# Side-chain choices in a minibinder for a DUF5615 protein

The target is a bacterial DUF5615 domain-containing protein.

Target sequence: MKLLFDQNLSRKLVIRLADVLPGSSHVQLHGLTEADDSEIWEFAKAQNFCIVTQDADFAERSRLYGAPPKVIWLRCGNAPTTTVERILRAGVEIIQQFIDSTLLDCLELY

Starting binder sequence: NSARINGDVAIATFKIPVERIAEVLSAVLRLAKKHRMLGARLGIGPDGTLRLNVRASTPEDLRRYLAELQREVSQ

Folding the sequences together gives this model.
Amino acid sequence: MKLLFDQNLSRKLVIRLADVLPGSSHVQLHGLTEADDSEIWEFAKAQNFCIVTQDADFAERSRLYGAPPKVIWLRCGNAPTTTVERILRAGVEIIQQFIDSTLLDCLELY
Amino acid sequence: NSARINGDVAIATFKIPVERIAEVLSAVLRLAKKHRMLGARLGIGPDGTLRLNVRASTPEDLRRYLAELQREVSQ
């Protein structure tokens, strides 16, 4: 299972985190720049992506519908990309356990 | 630390040293399998706050799960 960054996160995260989270992607790389949440949800489900977002809307979808797809909700407010990178890099072991679990639907990092 | 059971759902909060978060997550997952939890959401803060929302078939399974988890977290 690989990470998919939504429109509100920098595409630079794909490159910056390639050493620890190889194969992560961004919605811009899949022609989904203008897609609504429903389209991104179904794409992530079909392609076995975990959605990474700062938006509560995907976390709410996760509460209502469960995984797949899994959701990582970054509750860091208006954090710059460097801060988001640090949170994800520091949490790689936790993210890996989350991704590999059959129990967990949503992981909140803040 | 706190825990609350409401029917088939429980919410628990633990304060955990940051260096123990990965160990505690491993216990969360292992014990969830043992006690047949059906689903969960997990929140992890920078100060070591771990918030857990779990669902099970019965409140008894939730009580057994939380009791054992709380003992492991406290060690």

All structures and binding outcomes here are computed predictions, untested by experiment.

## Strand 3 and its flanking loops

The first variant, A40→W/P46→I, is predicted to diminish binding. In the binder's strand 3, A40 makes backbone hydrogen bonds with target L103 and D105. Tryptophan reaches target L104 but gives up the bond to L103, while isoleucine in the following loop stays against target Y110 and adds a backbone bond to it. The bulky ring may disturb strand pairing, though the effects cannot be separated here. The starting design remains the parent, the best so far.

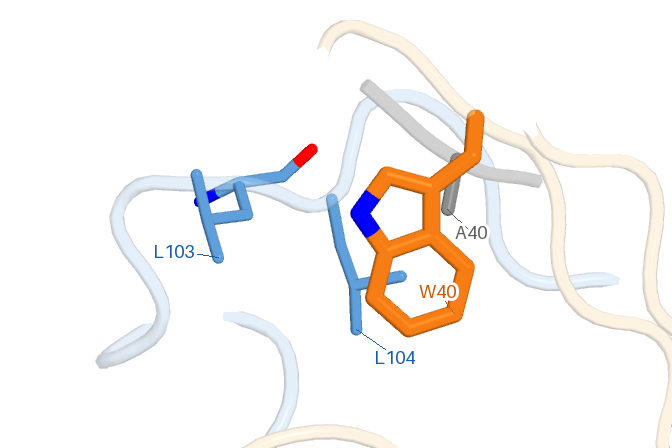
A40→W beside target L103 and L104, with the old side chain in gray, the new one in orange and target residues in blue. Each close-up shows one of several predicted models, with close polar atoms joined by dashes; the text follows the consensus of the predictions, so the two can differ.

M37→L is predicted to be very harmful. Both methionine and leucine at this binder loop position only graze target L103, so the contacts do not explain the loss. M37 stays.

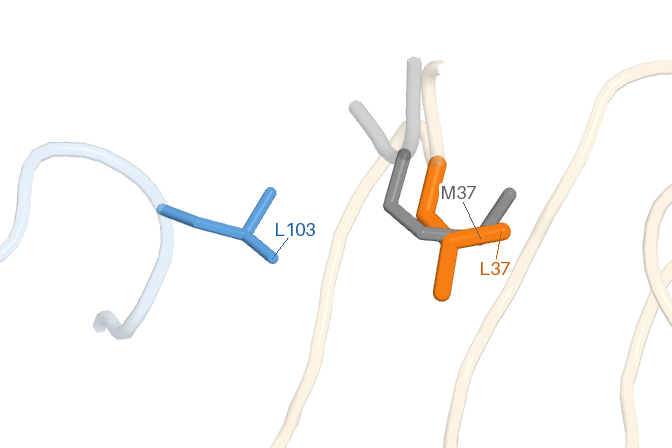
Binder change M37→L near target L103.

## Helix 1 and strand 3

A22→P/G39→R is predicted to boost binding and becomes the new parent. In the binder's helix 1, proline preserves alanine's packing against target E93 and its backbone hydrogen bond to target Q97. In strand 3, glycine hardly meets target L103, whereas arginine forms a salt bridge with target D105. That charge pair is a plausible source of the gain, but neither change is tested alone.

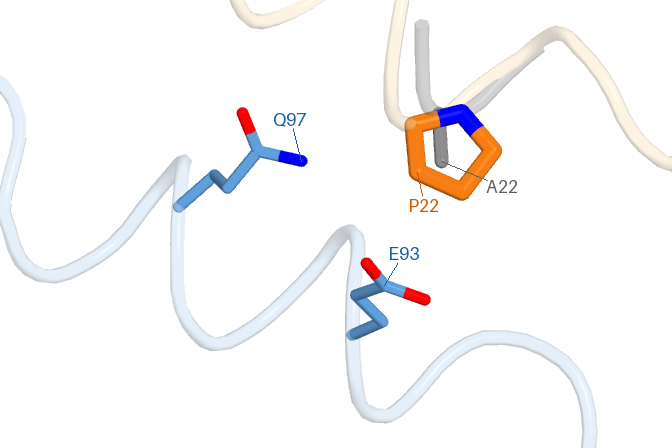
Binder change A22→P with target E93 and Q97.

With R39→K/G43→R, binding is predicted to diminish sharply, and the parent stands. Lysine keeps the positive charge that faces target D105, but has a shorter reach and fewer hydrogen-bond donors. Arginine adds a long side chain where binder G43 only skims target E108 and Y110. The variant cannot be placed reliably on the target, leaving the cause open.

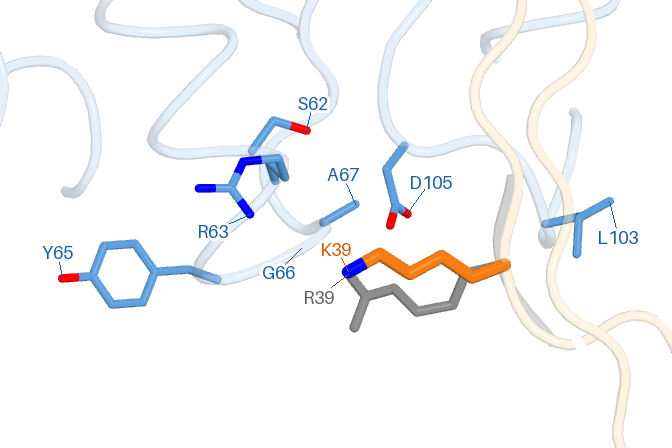
Binder change R39→K amid target residues including S62, R63, L103 and D105.

The pair A40→K/I44→M is predicted to be very harmful and is dropped. Both binder positions pair with the target backbone in the parent, and I44 also rests on the hydrophobic target residues I94 and L107. No dependable model of the new complex emerges. A long, charged lysine may fit poorly beside target L103, or flexible methionine may be a poor substitute for branched isoleucine.

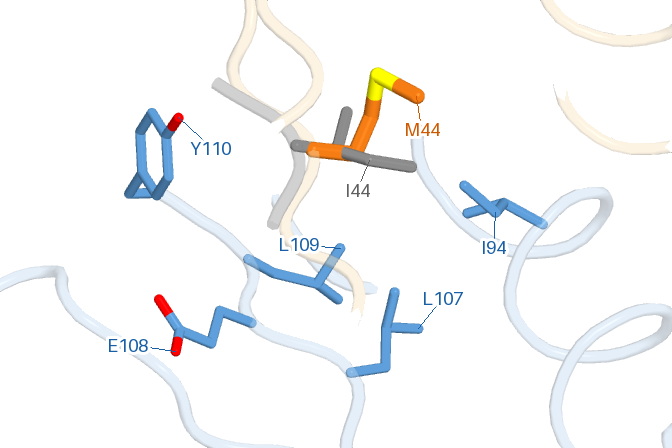
Binder change I44→M with target I94 and L107 through Y110.

In helix 1, L25→H/S26→N is predicted to diminish binding greatly. The parent's L25 lies against target I94 and Q97, and its S26 makes a backbone hydrogen bond to Q97. How the variant sits on the target is uncertain. A polar histidine ring may be ill suited to leucine's packing role, although asparagine could contribute too. Neither change is kept.

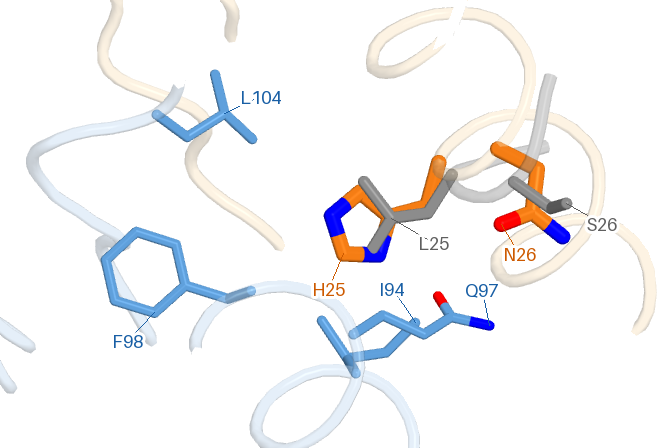
Binder changes L25→H/S26→N facing target I94, Q97, F98 and L104.

## Around the target's terminal tyrosine

G45→Y is predicted to be helpful. Glycine, at the end of the binder's strand 3, has little contact with target Y110, while tyrosine both packs against it and hydrogen-bonds to it. An aromatic ring with a polar tip seems a good match for another tyrosine. Nearby, binder I44 gains contact with target L109, and binder L42 loses target L104. The parent now carries Y45.

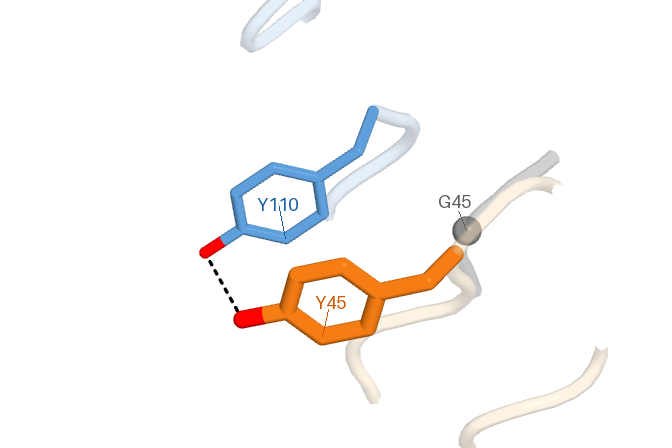
Binder change G45→Y next to target Y110.

One residue along, P46→L is predicted to be very harmful. The binder's proline sits against target Y110, but leucine scarcely touches it. Helix 1 also loses packing, from P22 to target I94 and from L29 and A32 to target L103. Proline restricts the backbone, so it may hold this loop in a shape that helps seat the binder. P46 is retained.

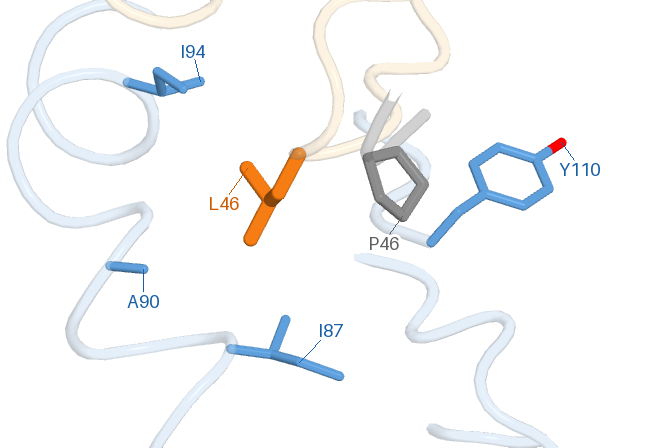
Binder change P46→L with target I87, A90, I94 and Y110.

## The face of helix 1

L25→Q is predicted to diminish binding severely. Like leucine, glutamine contacts target I94 and Q97, and it adds a hydrogen bond to the I94 backbone. However, binder P22 loses target I94, binder L29 loses target L103, and binder L42 trades target L107 for L104. The new bond apparently cannot pay for placing a polar amide in a largely hydrophobic site, and the parent keeps leucine.

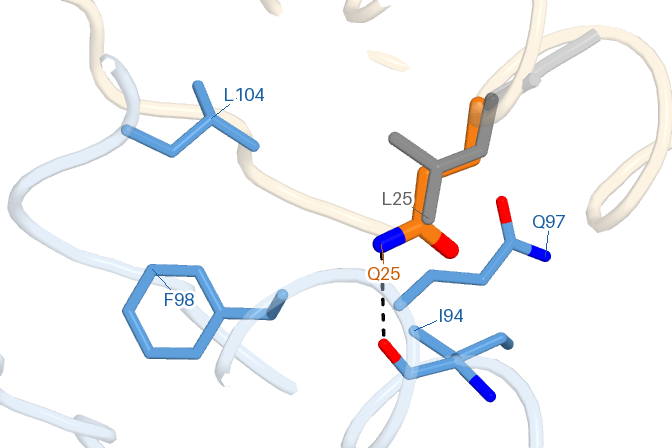
Binder change L25→Q among target I94, Q97, F98 and L104.

At the same position, L25→F is predicted to be very harmful and is set aside. Phenylalanine keeps leucine's partners and extends to target F98 and L104. Yet binder L29, L42 and I44 lose their packing on target L103, L107 and L109, respectively. The larger ring may wedge the surfaces apart: one residue can gain contacts at its neighbors' expense.

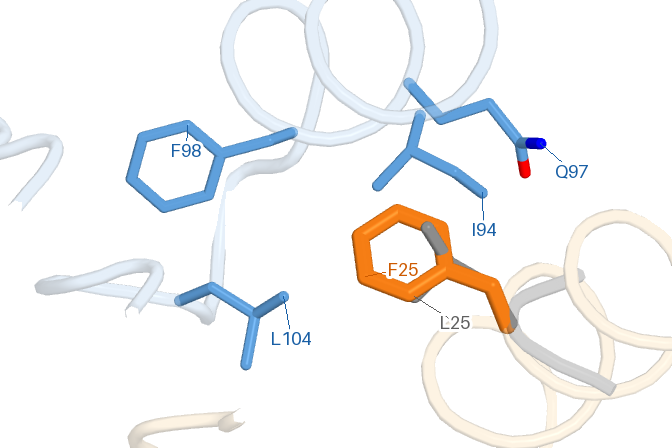
Binder change L25→F among target I94, Q97, F98 and L104.

V28→I is predicted to boost binding and is carried into the parent. Valine and isoleucine at this helix position both merely brush target L103, so the contacts offer no explanation. The extra carbon might improve packing within the binder, but that is conjecture.

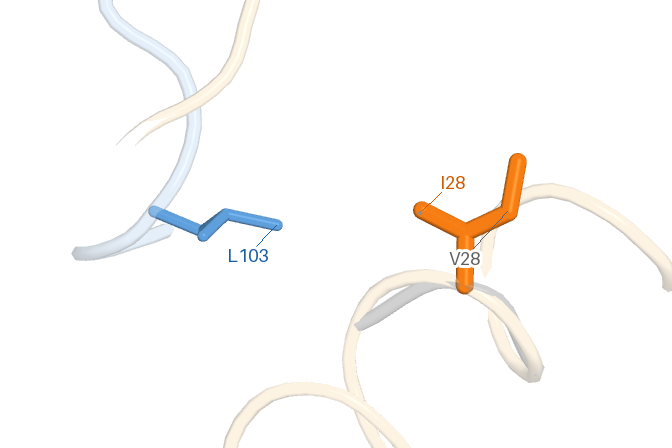
Binder change V28→I near target L103.

## Helix and strand around target I94 and L103

A40→G is predicted to be harmless, with binding about level. Glycine gives up alanine's packing on target L103 but preserves the backbone hydrogen bonds with target L103 and D105, and binder L42 picks up target L104. This suggests that the backbone matters more here than the methyl group. With no clear gain, the parent keeps A40.

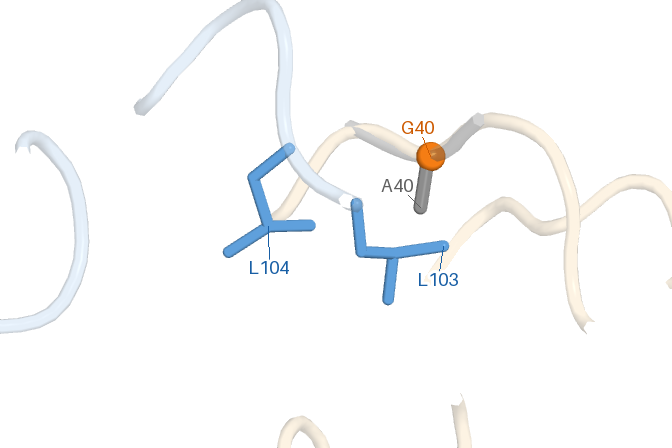
Binder change A40→G with target L103 and L104.

For A32→G, the prediction is essentially unchanged binding. Removing this methyl group from helix 1 leaves the position with little hold on target L103, but binder M37 now packs on that leucine and may compensate. The parent stays as it is.

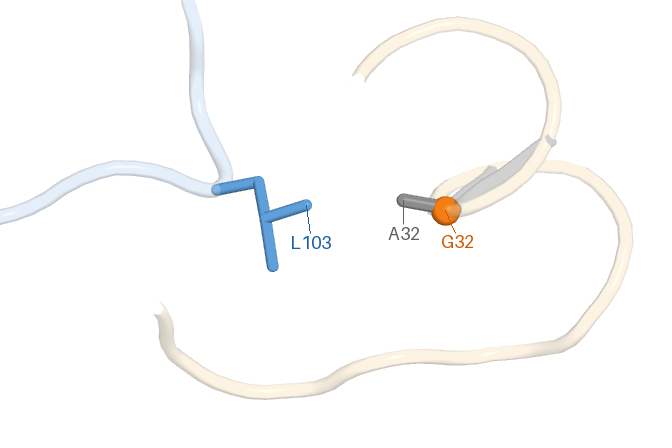
Binder change A32→G beside target L103.

Together, L25→T/R41→Q are predicted to diminish binding greatly. The shorter threonine retains target I94 but loses Q97, as do the backbone hydrogen bonds from binder P22 and S26. In strand 3, glutamine still lies on target C106, but lacks arginine's salt bridge and packing with target E108 and its hydrogen bond to the backbone of target A59. Either a looser helix or the missing charge could account for the result, and both changes are discarded.

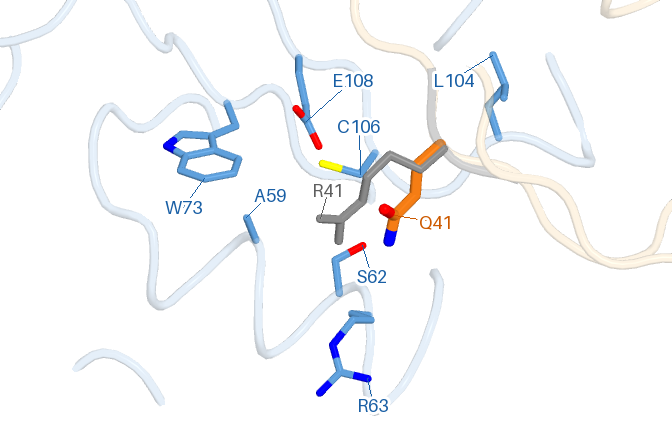
Binder change R41→Q with target residues including A59, C106 and E108.

A40→D/R51→M is predicted to be very harmful. Aspartate touches target L104 and keeps the backbone bond with target D105, but loses alanine's bond and packing with target L103. Binder L29 and A32 let go of L103 too. In the binder's strand 4, R51 only grazes target Y110, and methionine finds no lasting partner. A negative charge near target D105 may be unfavorable, though this variant does not isolate it. The parent is unchanged.

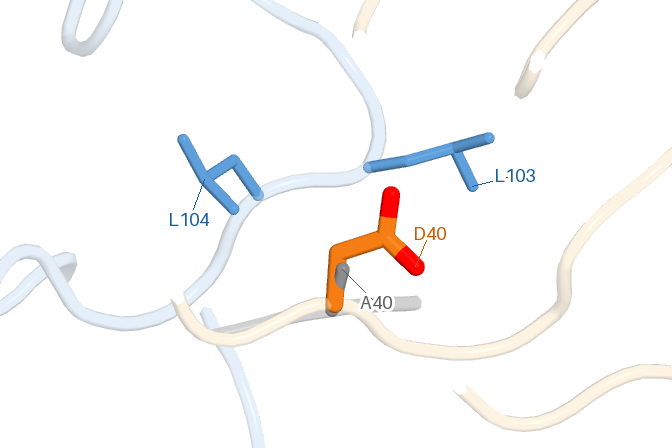
Binder change A40→D with target L103 and L104.

L25→I is predicted to be harmless, though no better than the parent. Isoleucine packs against target I94 and Q97 as leucine does. Nearby contacts shift: binder I44 gains target I94 as P22 loses it, and binder S26 exchanges its backbone bond to Q97 for another hydrogen bond to that residue. The site seems to accept different branching when size and hydrophobicity are conserved. L25 stays.

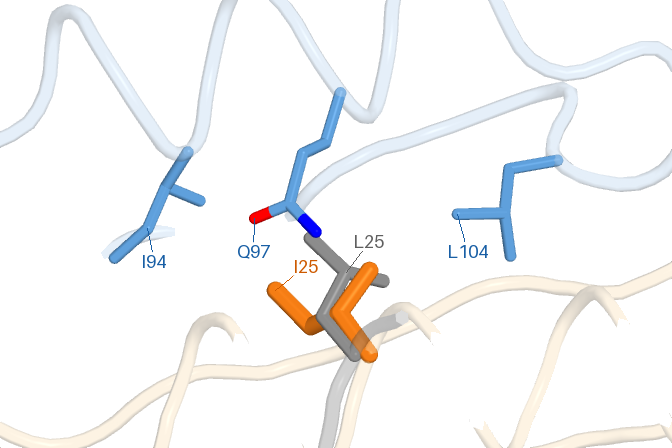
Binder change L25→I facing target I94, Q97 and L104.

Back in strand 3, A40→L is predicted to diminish binding and is not kept. Leucine maintains alanine's backbone bonds and its packing on target L103, and adds target L104. Meanwhile binder L29 and A32 lose L103, and binder S26 loses its backbone bond to target Q97. The added bulk appears to spare the strand pairing while displacing the helix.

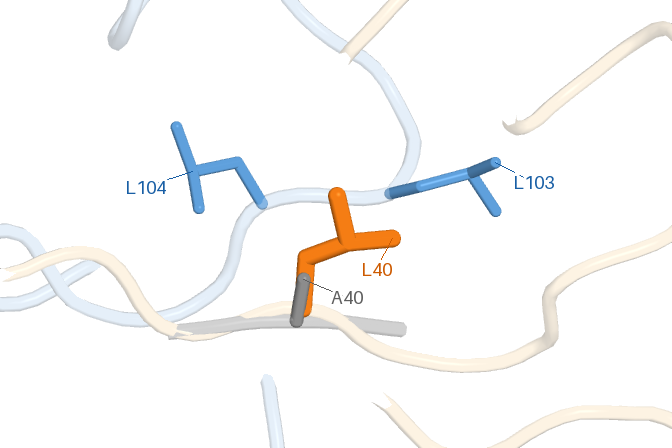
Binder change A40→L with target L103 and L104.

The combination L25→Q/R39→Y is predicted to be very harmful. Glutamine again bonds to the backbone of target I94, but here loses leucine's packing on target Q97. In this parent, R39 hydrogen-bonds to the backbones of target S62 and R63 as well as bridging to D105, and tyrosine merely rests against those residues. Since L25→Q is very harmful alone in an earlier parent, the cost of tyrosine itself is unclear. Neither change is adopted.

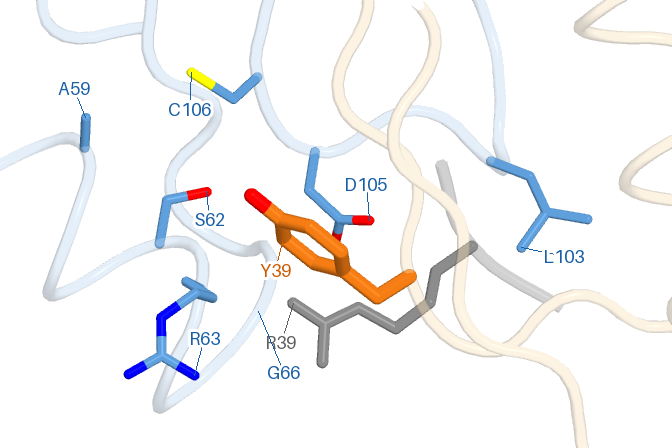
Binder change R39→Y with target residues including S62, R63 and D105.

On its own, A40→W is predicted to diminish binding sharply. Tryptophan lies against target L103 and L104, but alanine's backbone bonds with target L103 and D105 are gone. Helix 1 also loses contacts with target I94, Q97 and L103. Read alongside glycine and leucine, this suggests that the penalty at binder position 40 grows as the side chain outgrows alanine. The parent stands.

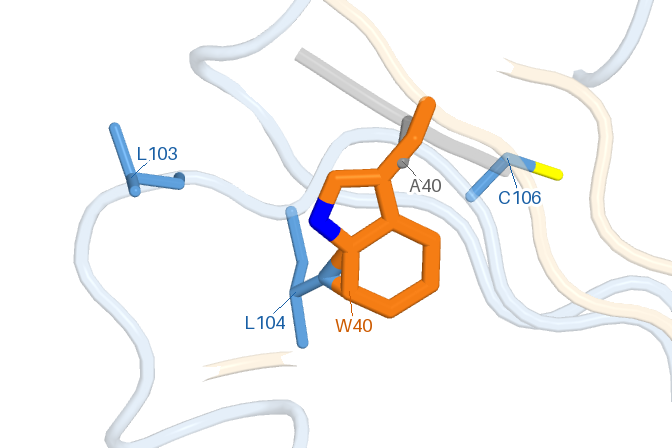
Binder change A40→W with target L103, L104 and C106.

## The whole interface

The best design in the series carries A22→P/V28→I/G39→R/G45→Y. It is predicted to bind far better than the starting design, and its interface is modelled with confidence.

Final binder sequence: NSARINGDVAIATFKIPVERIPEVLSAILRLAKKHRMLRARLGIYPDGTLRLNVRASTPEDLRRYLAELQREVSQ

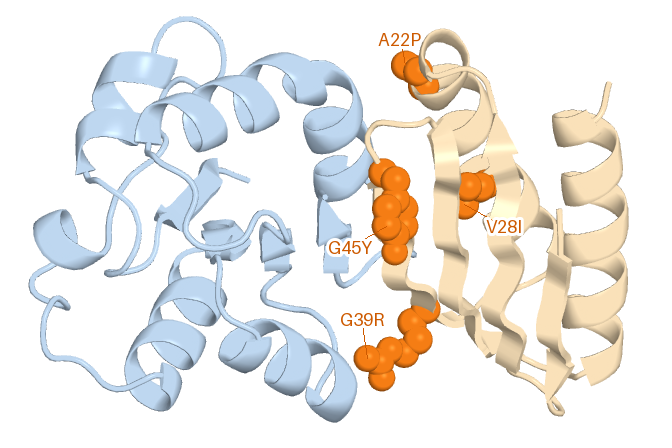
The final complex, with the target in pale blue, the binder in pale orange and side chains that differ from the start as orange spheres.

The predictions favor a binder whose strand 3 pairs with the target's final stretch, L103 to Y110, through the backbones of binder residues 40, 42 and 44. Position 40 does best small, as alanine or glycine, while binder L42 and I44 supply hydrophobic packing around target L107 and L109. Arginines at binder positions 39 and 41 meet target D105 and E108, although they are varied only alongside other changes. Tyrosine at 45 and proline at 46 are favored beside target Y110.

On the binder's helix 1, the predictions favor a medium-sized aliphatic residue at 25, leucine or isoleucine, against target I94 and Q97. Binder I21, P22, S26 and L29 complete that face, and position 32 accepts alanine or glycine. Binder I28 and M37 are preferred despite scant target contact. The predictions argue against bulk, and possibly charge, at 40, polar or aromatic side chains at 25, and leucine at 37 or 46. They also caution against any new contact that comes at the cost of the strand pairing or the seating of the helix.